The target was antibiotic biosynthesis monooxygenase from Sphingomonadaceae.

Target sequence: MSTTDTQPVYCVAFNIAKPGCEDKLRDALLELVPQVHQEEGFVRYDLHQDLDDPRRFVITEQWRDRATFDAHTCAPLVKVFEAKAGAWIESGFYHPLARIS

Starting antibody Fv, with the heavy chain (HC) and light chain (LC) each numbered sequentially: VH: EVQLQESGPSLVKPSQTLSLTCSVTGDSDPYAARSWIRKFPGNKLEYMGYIIYDGQTFYHPSLKSRISITRDTSKNQYYLQLNSVTTEDTATYYCARRNLYYWGQGTSVTVSS VL: DIVLTQSPATLSVTPGDSVSLSCRASQSVDDLLHWYQQKSHESPRLLIKYVSTRLSGIPSRFSGSGSGTDFTLSINSVETEDFGMYFCQQVLKAPGTFGGGTKLEIK

Folding the sequences together gives this model.
């Protein structure tokens, strides 16, 4: 019997700013973070900036289950962020994860 | 099923601190984001603030100098403190989940000398 | 600070009428706007999230539209259970602020 629907999902998400767009991307991400707090299944959504590369922003995430994580990836607040900030992003990607420790 | 219940005084004098408790049952996540909202006479709503899993708080700008939201996850309770109240703080106070799908019944608080 | 202005403050109608309730934001809130209903002696209820997405169990006579600064809640053929207060909420800037409300009442 699978328990994947009830297990927490973790994620590491990367957004790398175009050169010179670091502050604009940072501000857009800082606006996004509290918006995520209203989503069903939200547990953790913490924004970080790389210590050596100021263009690299990393979000560490935790969601109640896979369904709520998947809903987040297509949520209207994410689409609003992408429409606003997309011009400032060189690349973005994410890795959904299961905790194995 | 998730149930939230407010408790505390129904009458507070001006300049005192209003302290309310929200007791939560039926919610399996004691770290879920928790909110306080109030409704004034005249039917105006104000989202006072909320607290998330690590204790960070997000408050209405007009309340930042006077409000404190805290919690005790071992009791599945969270709390509102509002300092230096005036008659303008007279309202019905609600606790709720951050996403506002679940609300308490509300508790009426009058600030009067 | 984002201010939401709802108009009219009171709307008196007969059951069967179709109505539109307005919410205007002092700055763009994109599509990050929700609508709530509060009937007498009840807690508020979320009706529509993100402008136009009805929650499960909300009758199809409720619909939302708009973007940016101007938003509308429409009720097609008002029923007697629809009377009460309606609030918009912006969710762009935490914790989220409510509009001043529109009272929908029987004429």
């Amino acid at each position: 019997m699978s328990t994947t629907d009830t297990q927490p999902v973790y994620c590491v998400a990367f957004n790398i700013a175009k050169p010179g767009c670091e502050d604009k991307l940072r501000d857009a991400l800082l606006e996004l973070v509290p918006q995520v707090h209203q989503e069903e299944g939200f547990v953790r959504y913490d924004l970080h900036q790389d210590l050596d590369d100021p263009r690299r922003f990393v979000i560490t995430e935790q969601w109640r289950d896979r369904a709520t994580f998947d809903a987040h990836t297509c949520a209207p607040l994410v689409k609003v962020f992408e429409a606003k900030a997309g011009a400032w992003i060189e690349s973005g990607f994410y890795h959904p994860l299961a905790r194995i420790s | 099923e998730v149930q939230l219940q407010e408790s505390g005084p129904s009458l507070v004098k001006p300049s005192q601190t209003l302290s309310l408790t929200c007791s939560v049952t039926g919610d399996s996540d004691p770290y879920a984001a928790r909110s306080w909202i109030r409704k004034f006479p005249g039917n105006k709503l104000e989202y006072m603030g909320y607290i998330i899993y690590d204790g960070q708080t997000f408050y209405h700008p007009s309340l930042k100098s006077r409000i404190s939201i805290t919690r005790d996850t071992s009791k599945n309770q969270y709390y509102l403190q509002l300092n230096s109240v005036t008659t303008e703080d007279t309202a019905t106070y609600y606790c709720a989940r951050r996403n506002l799908y679940y609300w308490g019944q509300g508790t009426s608080v009058t600030v009067s000398s | 600070d984002i201010v939401l202005t709802q108009s009219p403050a009171t709307l008196s109608v007969t059951p069967g009428d179709s109505v539109s309730l307005s919410c205007r934001a002092s700055q763009s809130v994109d599509d990050l706007l929700h609508w709530y209903q509060q009937k007498s002696h009840e807690s508020p209820r979320l009706l529509i999230k993100y402008v136009s997405t009805r929650l499960s169990g909300i009758p199809s006579r409720f619909s939302g539209s708009g973007s940016g600064t101007d938003f509308t809640l429409s009720i097609n053929s008002v029923e007697t259970e629809d009377f009460g207060m309606y609030f918009c909420q912006q969710v762009l800037k935490a914790p989220g602020t409510f509009g001043g409300g529109t009272k929908l009442e029987i004429k």

All structures and outcomes here came from computation, not from experiment.

## Step 1: LC position 91

Scoring V to T at LC position 91 suggested much poorer binding to the target. In CDR-L3, valine had packed against the target's helical Q38. Threonine still did, but LC H34 lost its hydrogen bond to Q38, and HC F58 lost contact with target P34. Trading a methyl group for a hydroxyl may have unsettled the surroundings of Q38. The starting design remained the parent sequence, the best so far.

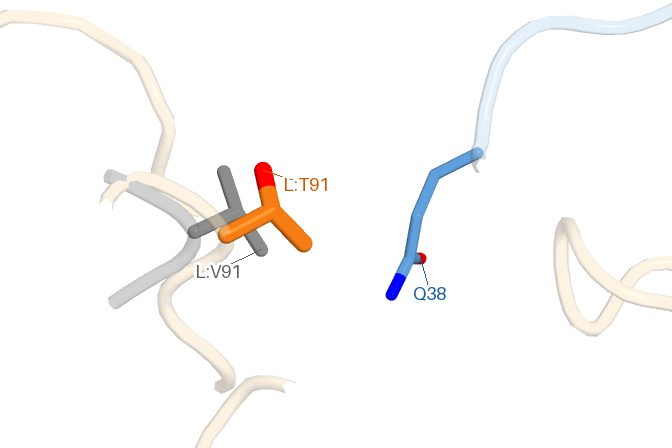
V to T at LC position 91 beside target Q38, with the old side chain gray, the new one orange and target residues blue. Only one of the repeated predictions is pictured each time, with dashes for its possible hydrogen bonds; the text follows the consensus of the predictions, so the two can differ.

## Step 2: HC positions 52, 58 and 98

For the binder carrying I to N at HC position 52, F to L at HC position 58 and R to K at HC position 98, predicted association was strongly disfavored relative to the parent sequence. The original residues had packed, respectively, on target H37 and F42, on P34 and H37, and on Q38. The variant had no reliable placement. Less nonpolar cover around H37 was a plausible cause, but no change could be blamed individually.

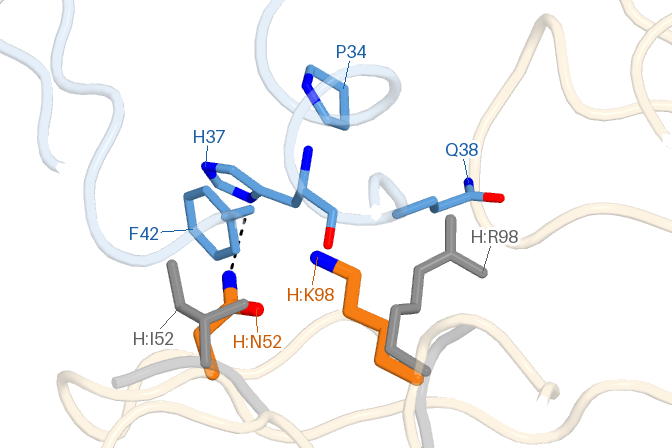
R to K at HC position 98 and I to N at HC position 52, with target P34, H37, Q38 and F42.

## Step 3: HC position 50

After Y to L at HC position 50, predicted affinity was much lower. This CDR-H2 tyrosine had both packed against and hydrogen-bonded to the target's helical H37. With leucine, no convincing complex emerged, suggesting that hydrophobic bulk could not replace a ring with a hydroxyl.

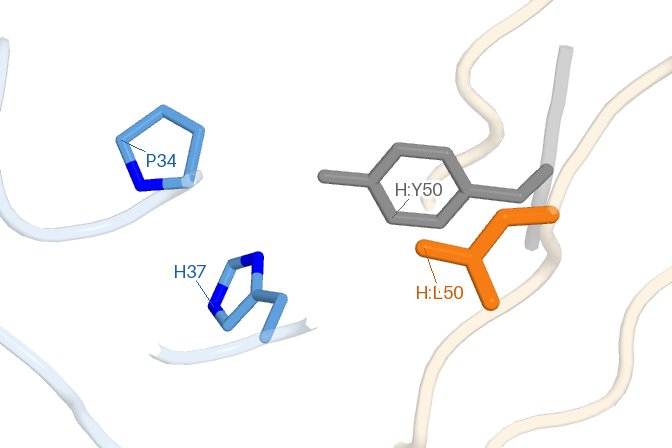
Y to L at HC position 50, with target P34 and H37.

## Step 4: HC position 97, LC positions 50 and 92

Scoring R to N at HC position 97, Y to I at LC position 50 and L to H at LC position 92 suggested far weaker binding. HC R97 had formed a salt bridge with target E40, and LC Y50 had rested on target P76 and L77. LC L92 had packed on target E31 and made a backbone hydrogen bond to Q35. The variant's position was uncertain, so the costs of losing a charge, a ring and a nonpolar side chain were inseparable.

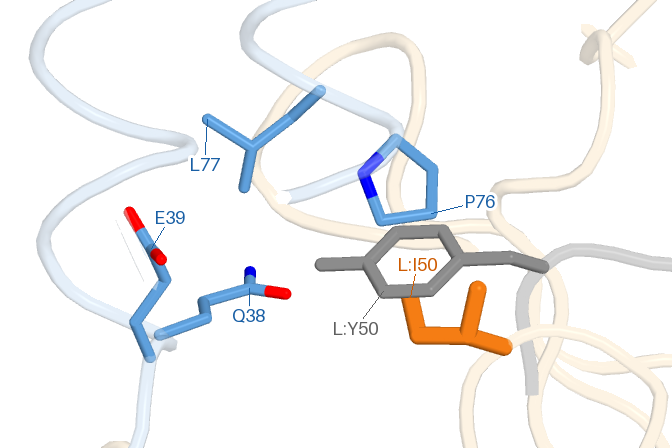
Y to I at LC position 50, with target Q38, E39, P76 and L77.

## Step 5: LC position 50

With Y to N at LC position 50, modelled association was heavily disfavored. The CDR-L2 tyrosine had covered P76 and L77 on a target helix, whereas asparagine reached only P76. LC A94 gained contact with target P34, but LC H34 lost its hydrogen bond to target Q38. A small polar amide probably suited this nonpolar patch less well than a broad ring.

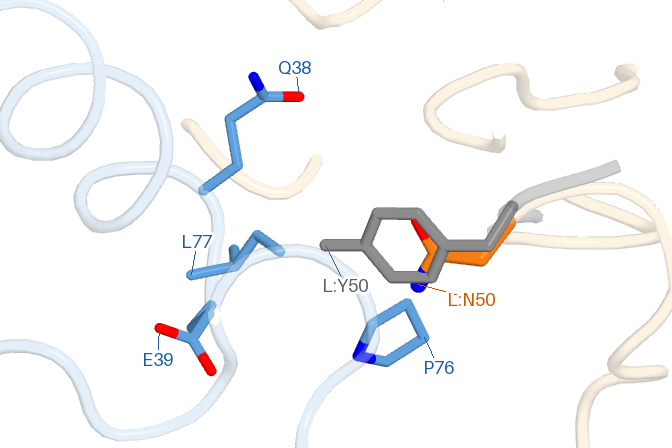
Y to N at LC position 50, with target Q38, E39, P76 and L77.

## Step 6: HC position 50

After Y to S at HC position 50, expected affinity fell sharply. Tyrosine had held target H37, while the serine variant could not be placed with confidence. Serine kept a hydroxyl but lacked the reach and the ring. Together with step 3, this suggested that both packing surface and a well-placed polar group mattered.

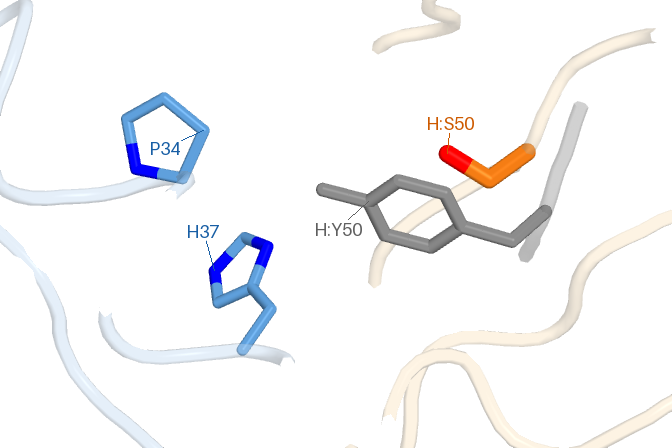
Y to S at HC position 50, with target P34 and H37.

## Step 7: HC positions 52 and 99, LC position 50

Scoring I to L at HC position 52, N to D at HC position 99 and Y to F at LC position 50 suggested better binding. HC L52 preserved the packing on target H37 and F42, and LC F50 that on P76 and L77. HC N99 had packed on target Q38 and hydrogen-bonded to E40, whereas aspartate only grazed Q38.

Elsewhere, HC Y31 gained contact with target V43, and HC D54 no longer sat near the like-charged target D46, although HC R97 lost its salt bridge to E40. Added packing and less repulsion may have outweighed the lost polar bonds, but no single change could be credited. All three entered the parent sequence.

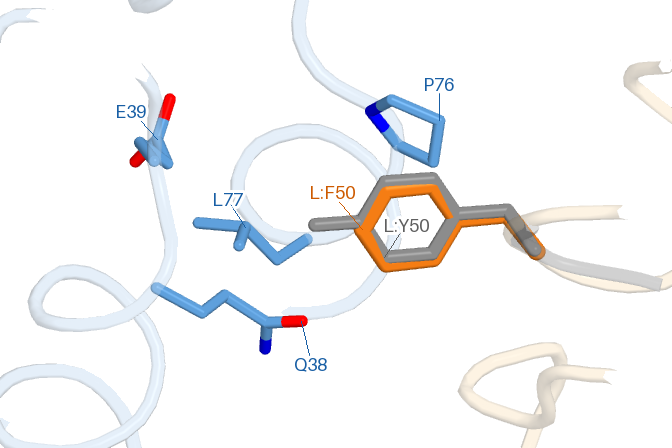
Y to F at LC position 50, with target Q38, E39, P76 and L77.

## Step 8: HC positions 31, 50 and 99

For the binder carrying Y to L at HC position 31, Y to L at HC position 50 and D to T at HC position 99, computed association was far less favorable. The tyrosines had engaged target V43 and H37, respectively, while the aspartate had only brushed Q38. No dependable binding arrangement emerged. Leucine at HC position 50 had been damaging alone, so little could be learned about the other changes.

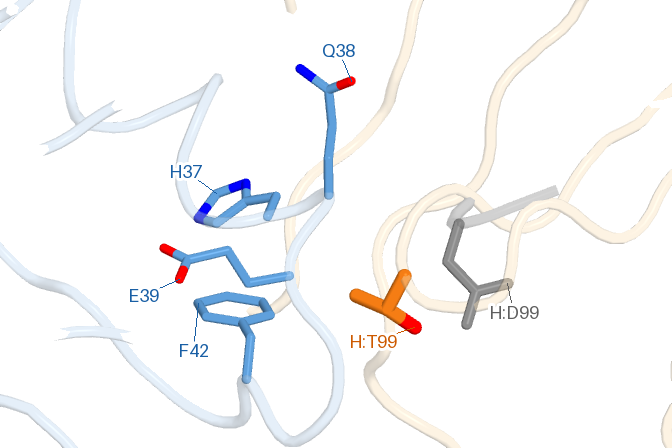
D to T at HC position 99, with target H37, Q38, E39 and F42.

## Step 9: LC position 96

After G to W at LC position 96, predicted affinity was higher. This CDR-L3 glycine had made no consistent target contact. Tryptophan packed on target P34 and Q38, one helical turn apart, and its large ring probably filled unused space.

HC R98 shifted from target H37 to packing and a salt bridge with E40, and HC D29 came near that same acidic residue. HC F58 lost contact with H37, and LC D30 lost its salt bridge to target K84. The tryptophan joined the parent sequence.

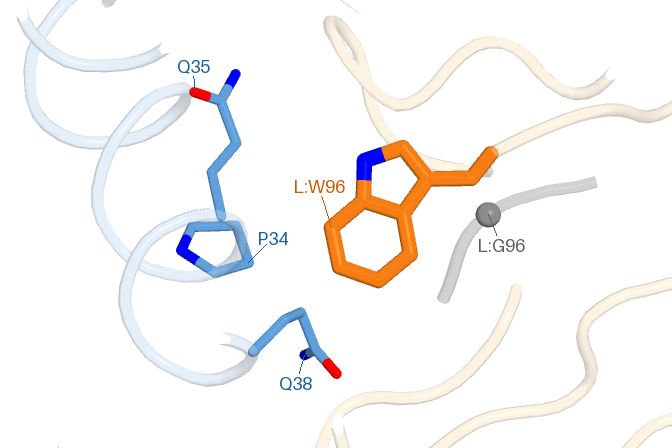
G to W at LC position 96, with target P34, Q35 and Q38.

## Step 10: HC position 33, LC positions 50 and 92

Scoring A to G at HC position 33, F to R at LC position 50 and L to I at LC position 92 suggested much poorer binding. HC G33 lost alanine's faint contact with target H37 and Q38. LC R50 still touched target P76, but put a charge where a ring had been. LC I92 kept the backbone hydrogen bond to target Q35 while packing on V80 instead of E31.

HC R98 also traded target E40 for F42 and the backbone of H37. Arginine on a nonpolar patch was a reasonable suspect, though it was not tested alone.

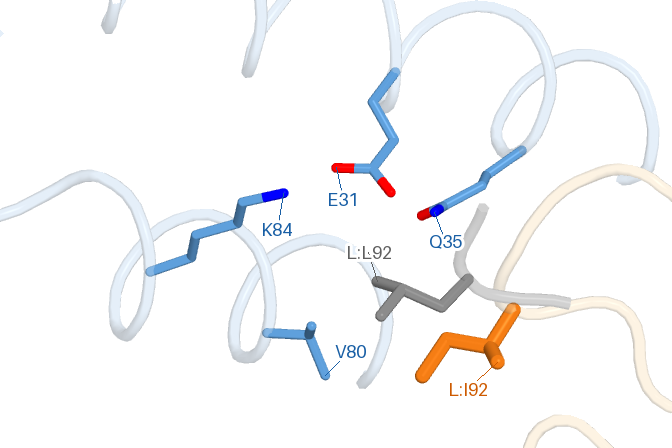
L to I at LC position 92, with target E31, Q35, V80 and K84.

## Step 11: LC position 50

With F to Y at LC position 50, predicted association was on par with the parent sequence. Both rings packed on target P76, and nothing else shifted. The ring therefore seemed to matter more than the hydroxyl, and this position probably did not explain step 7. Phenylalanine stayed.

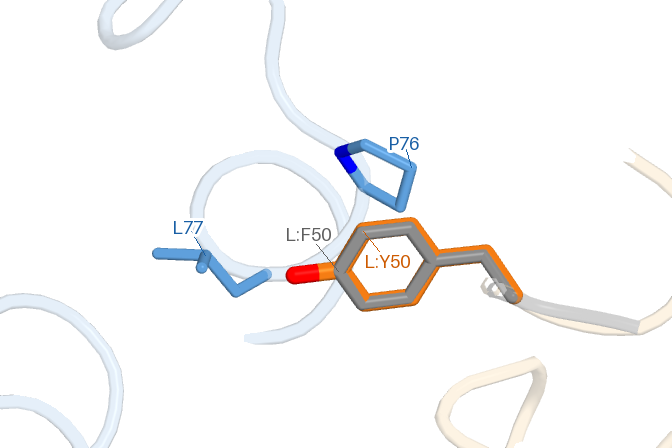
F to Y at LC position 50, with target P76 and L77.

## Step 12: HC position 98

After R to P at HC position 98, expected affinity was about the same. The CDR-H3 arginine had packed on and formed a salt bridge with E40 in a target loop. Proline packed on Q38 instead, and HC Y53 gained contact with target V43. Either the salt bridge contributed little or the new packing compensated for it. Arginine was retained.

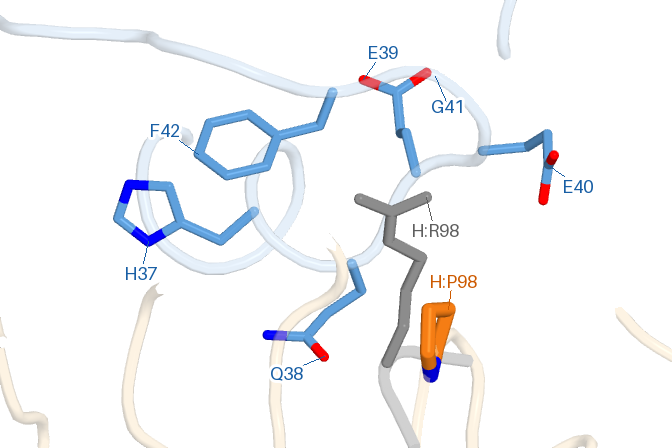
R to P at HC position 98, with target H37 through F42.

## Step 13: HC positions 98 and 99, LC position 92

Scoring R to I at HC position 98, D to Q at HC position 99 and L to Y at LC position 92 suggested far weaker binding. HC I98 exchanged the salt bridge with target E40 for packing on H37 and Q38. HC Q99 lay along target Q38, E39 and E40, where aspartate had hardly made contact. LC Y92 kept the backbone bond to target Q35 and hydrogen-bonded to K84, but left E31.

HC D29 also gained a salt bridge with target R64. These contacts did not explain the decline, and showed that a busier interface need not be a better one.

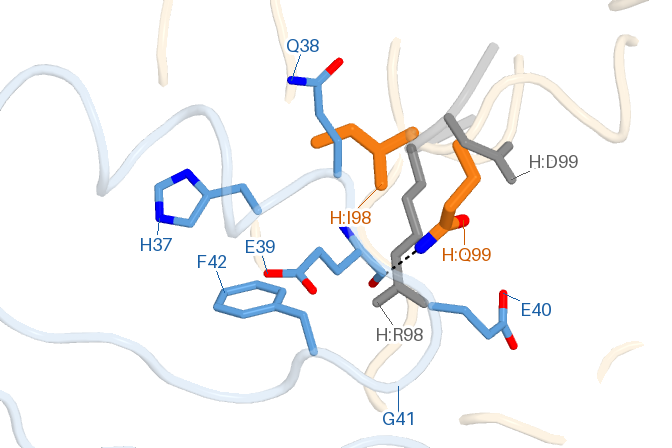
R to I at HC position 98 and D to Q at HC position 99, with target H37 through F42.

## Step 14: HC position 33

For the binder carrying A to P at HC position 33, modelled association roughly matched the parent sequence. In CDR-H1, alanine had skimmed target H37 and Q38, while proline packed on H37. HC F58 regained H37, and HC D99 gained packing and a backbone hydrogen bond with Q38. The additions brought no evident benefit, and alanine stayed.

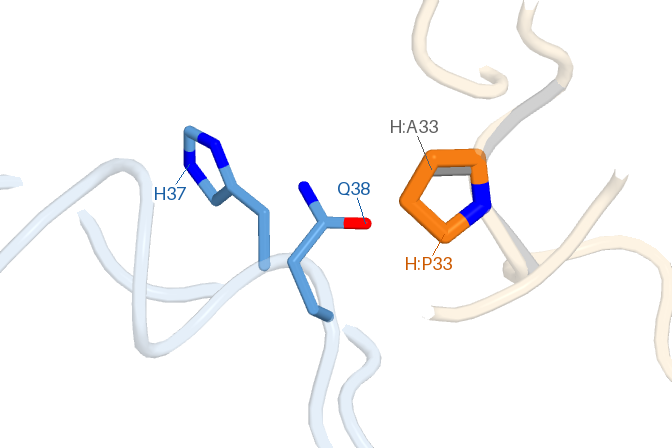
A to P at HC position 33, with target H37 and Q38.

## Step 15: HC position 50, LC positions 50 and 92

After Y to N at HC position 50, F to Y at LC position 50 and L to N at LC position 92, predicted affinity was much lower. The original residues had engaged, respectively, target P34 and H37, P76, and E31 and Q35. The variant had no trustworthy placement. Since the LC tyrosine had been neutral alone, suspicion fell on the asparagines, especially the one replacing HC Y50.

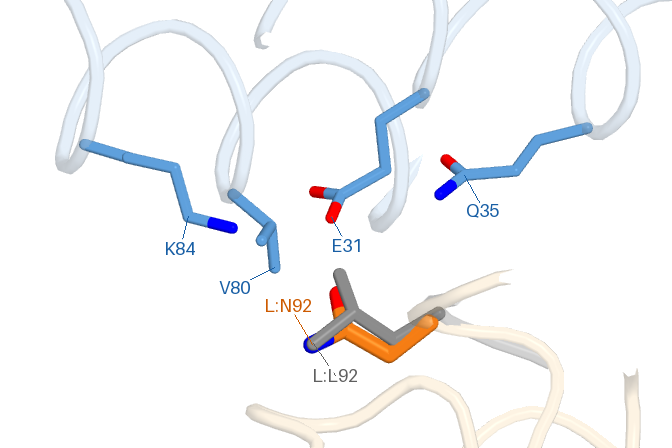
L to N at LC position 92, with the variant overlaid on the earlier design's pose and target E31, Q35, V80 and K84 shown.

## Step 16: HC position 50, LC positions 50 and 92

Scoring Y to I at HC position 50, F to Y at LC position 50 and L to Y at LC position 92 suggested much poorer binding. The parent residues had made the contacts described in step 15, and again the variant's position was unresolved. Isoleucine, like leucine, could not hydrogen-bond to target H37 through its side chain, although LC Y92 may also have contributed.

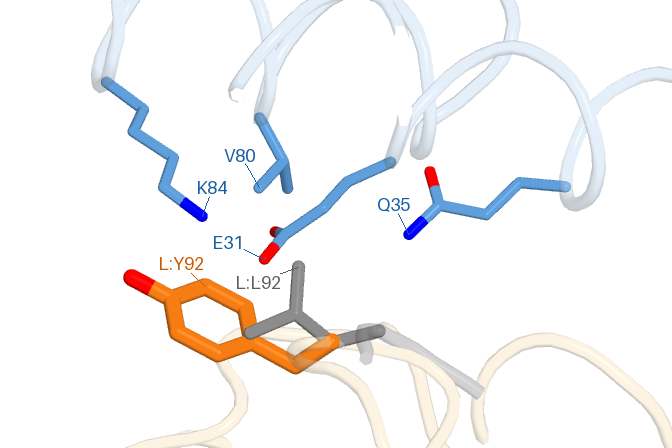
L to Y at LC position 92, with target E31, Q35, V80 and K84.

## Step 17: HC positions 53 and 56, LC position 30

For the binder carrying Y to H at HC position 53, Q to R at HC position 56 and D to A at LC position 30, predicted association was favored over the parent sequence. In CDR-H2, Y53 had lacked a persistent contact, whereas histidine hydrogen-bonded to the backbone of target V43. HC Q56 had scarcely reached target D46, whereas arginine formed a salt bridge with it.

In CDR-L1, alanine kept aspartate's packing on the nonpolar target V80 without the charge. HC F58 also regained target H37. Each change made chemical sense, but none was isolated, and all were kept.

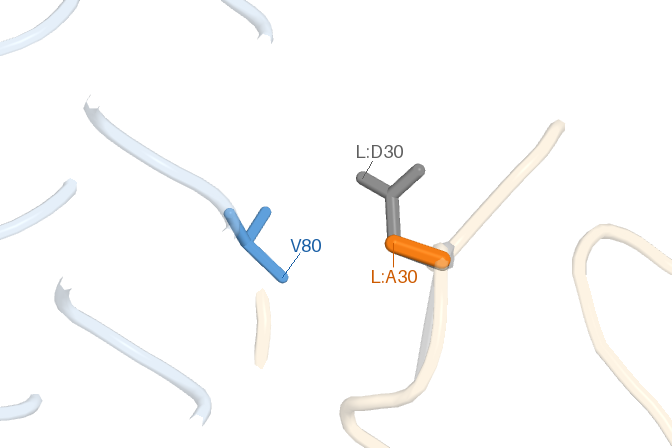
D to A at LC position 30, with target V80.

## The resulting design

The best design combined steps 7, 9 and 17. It had a confidently modelled interface and was predicted to bind far better than the starting design.

Final sequence: VH: EVQLQESGPSLVKPSQTLSLTCSVTGDSDPYAARSWIRKFPGNKLEYMGYILHDGRTFYHPSLKSRISITRDTSKNQYYLQLNSVTTEDTATYYCARRDLYYWGQGTSVTVSS VL: DIVLTQSPATLSVTPGDSVSLSCRASQSVADLLHWYQQKSHESPRLLIKFVSTRLSGIPSRFSGSGSGTDFTLSINSVETEDFGMYFCQQVLKAPWTFGGGTKLEIK

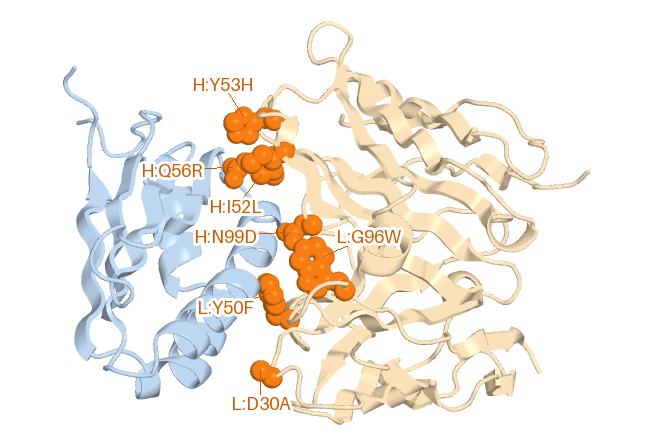
The final complex, with the target pale blue, the binder pale orange and side chains that differ from the start as orange spheres.

The predictions favored a binder centered on the target helix bearing P34, H37 and Q38. They called for tyrosine at HC position 50 to pack on and hydrogen-bond to H37, tryptophan at LC position 96 to cover P34 and Q38, and valine over threonine at LC position 91. Target P76 suited an aromatic ring, F or Y, at LC position 50.

Less certain preferences came from grouped changes: nonpolar HC L52 against target H37 and F42, hydrogen-bonding HC H53 at the V43 backbone, positive HC R56 opposite D46, small LC A30 against V80, and LC L92 beside E31 and Q35. Proline was tolerated at HC position 33 or 98, and a salt bridge to target E40 appeared dispensable.

Above all, the predictions argued against replacing HC Y50 with aliphatic or small polar residues, and against putting a polar, nonaromatic side chain on the target's P76 and L77 patch.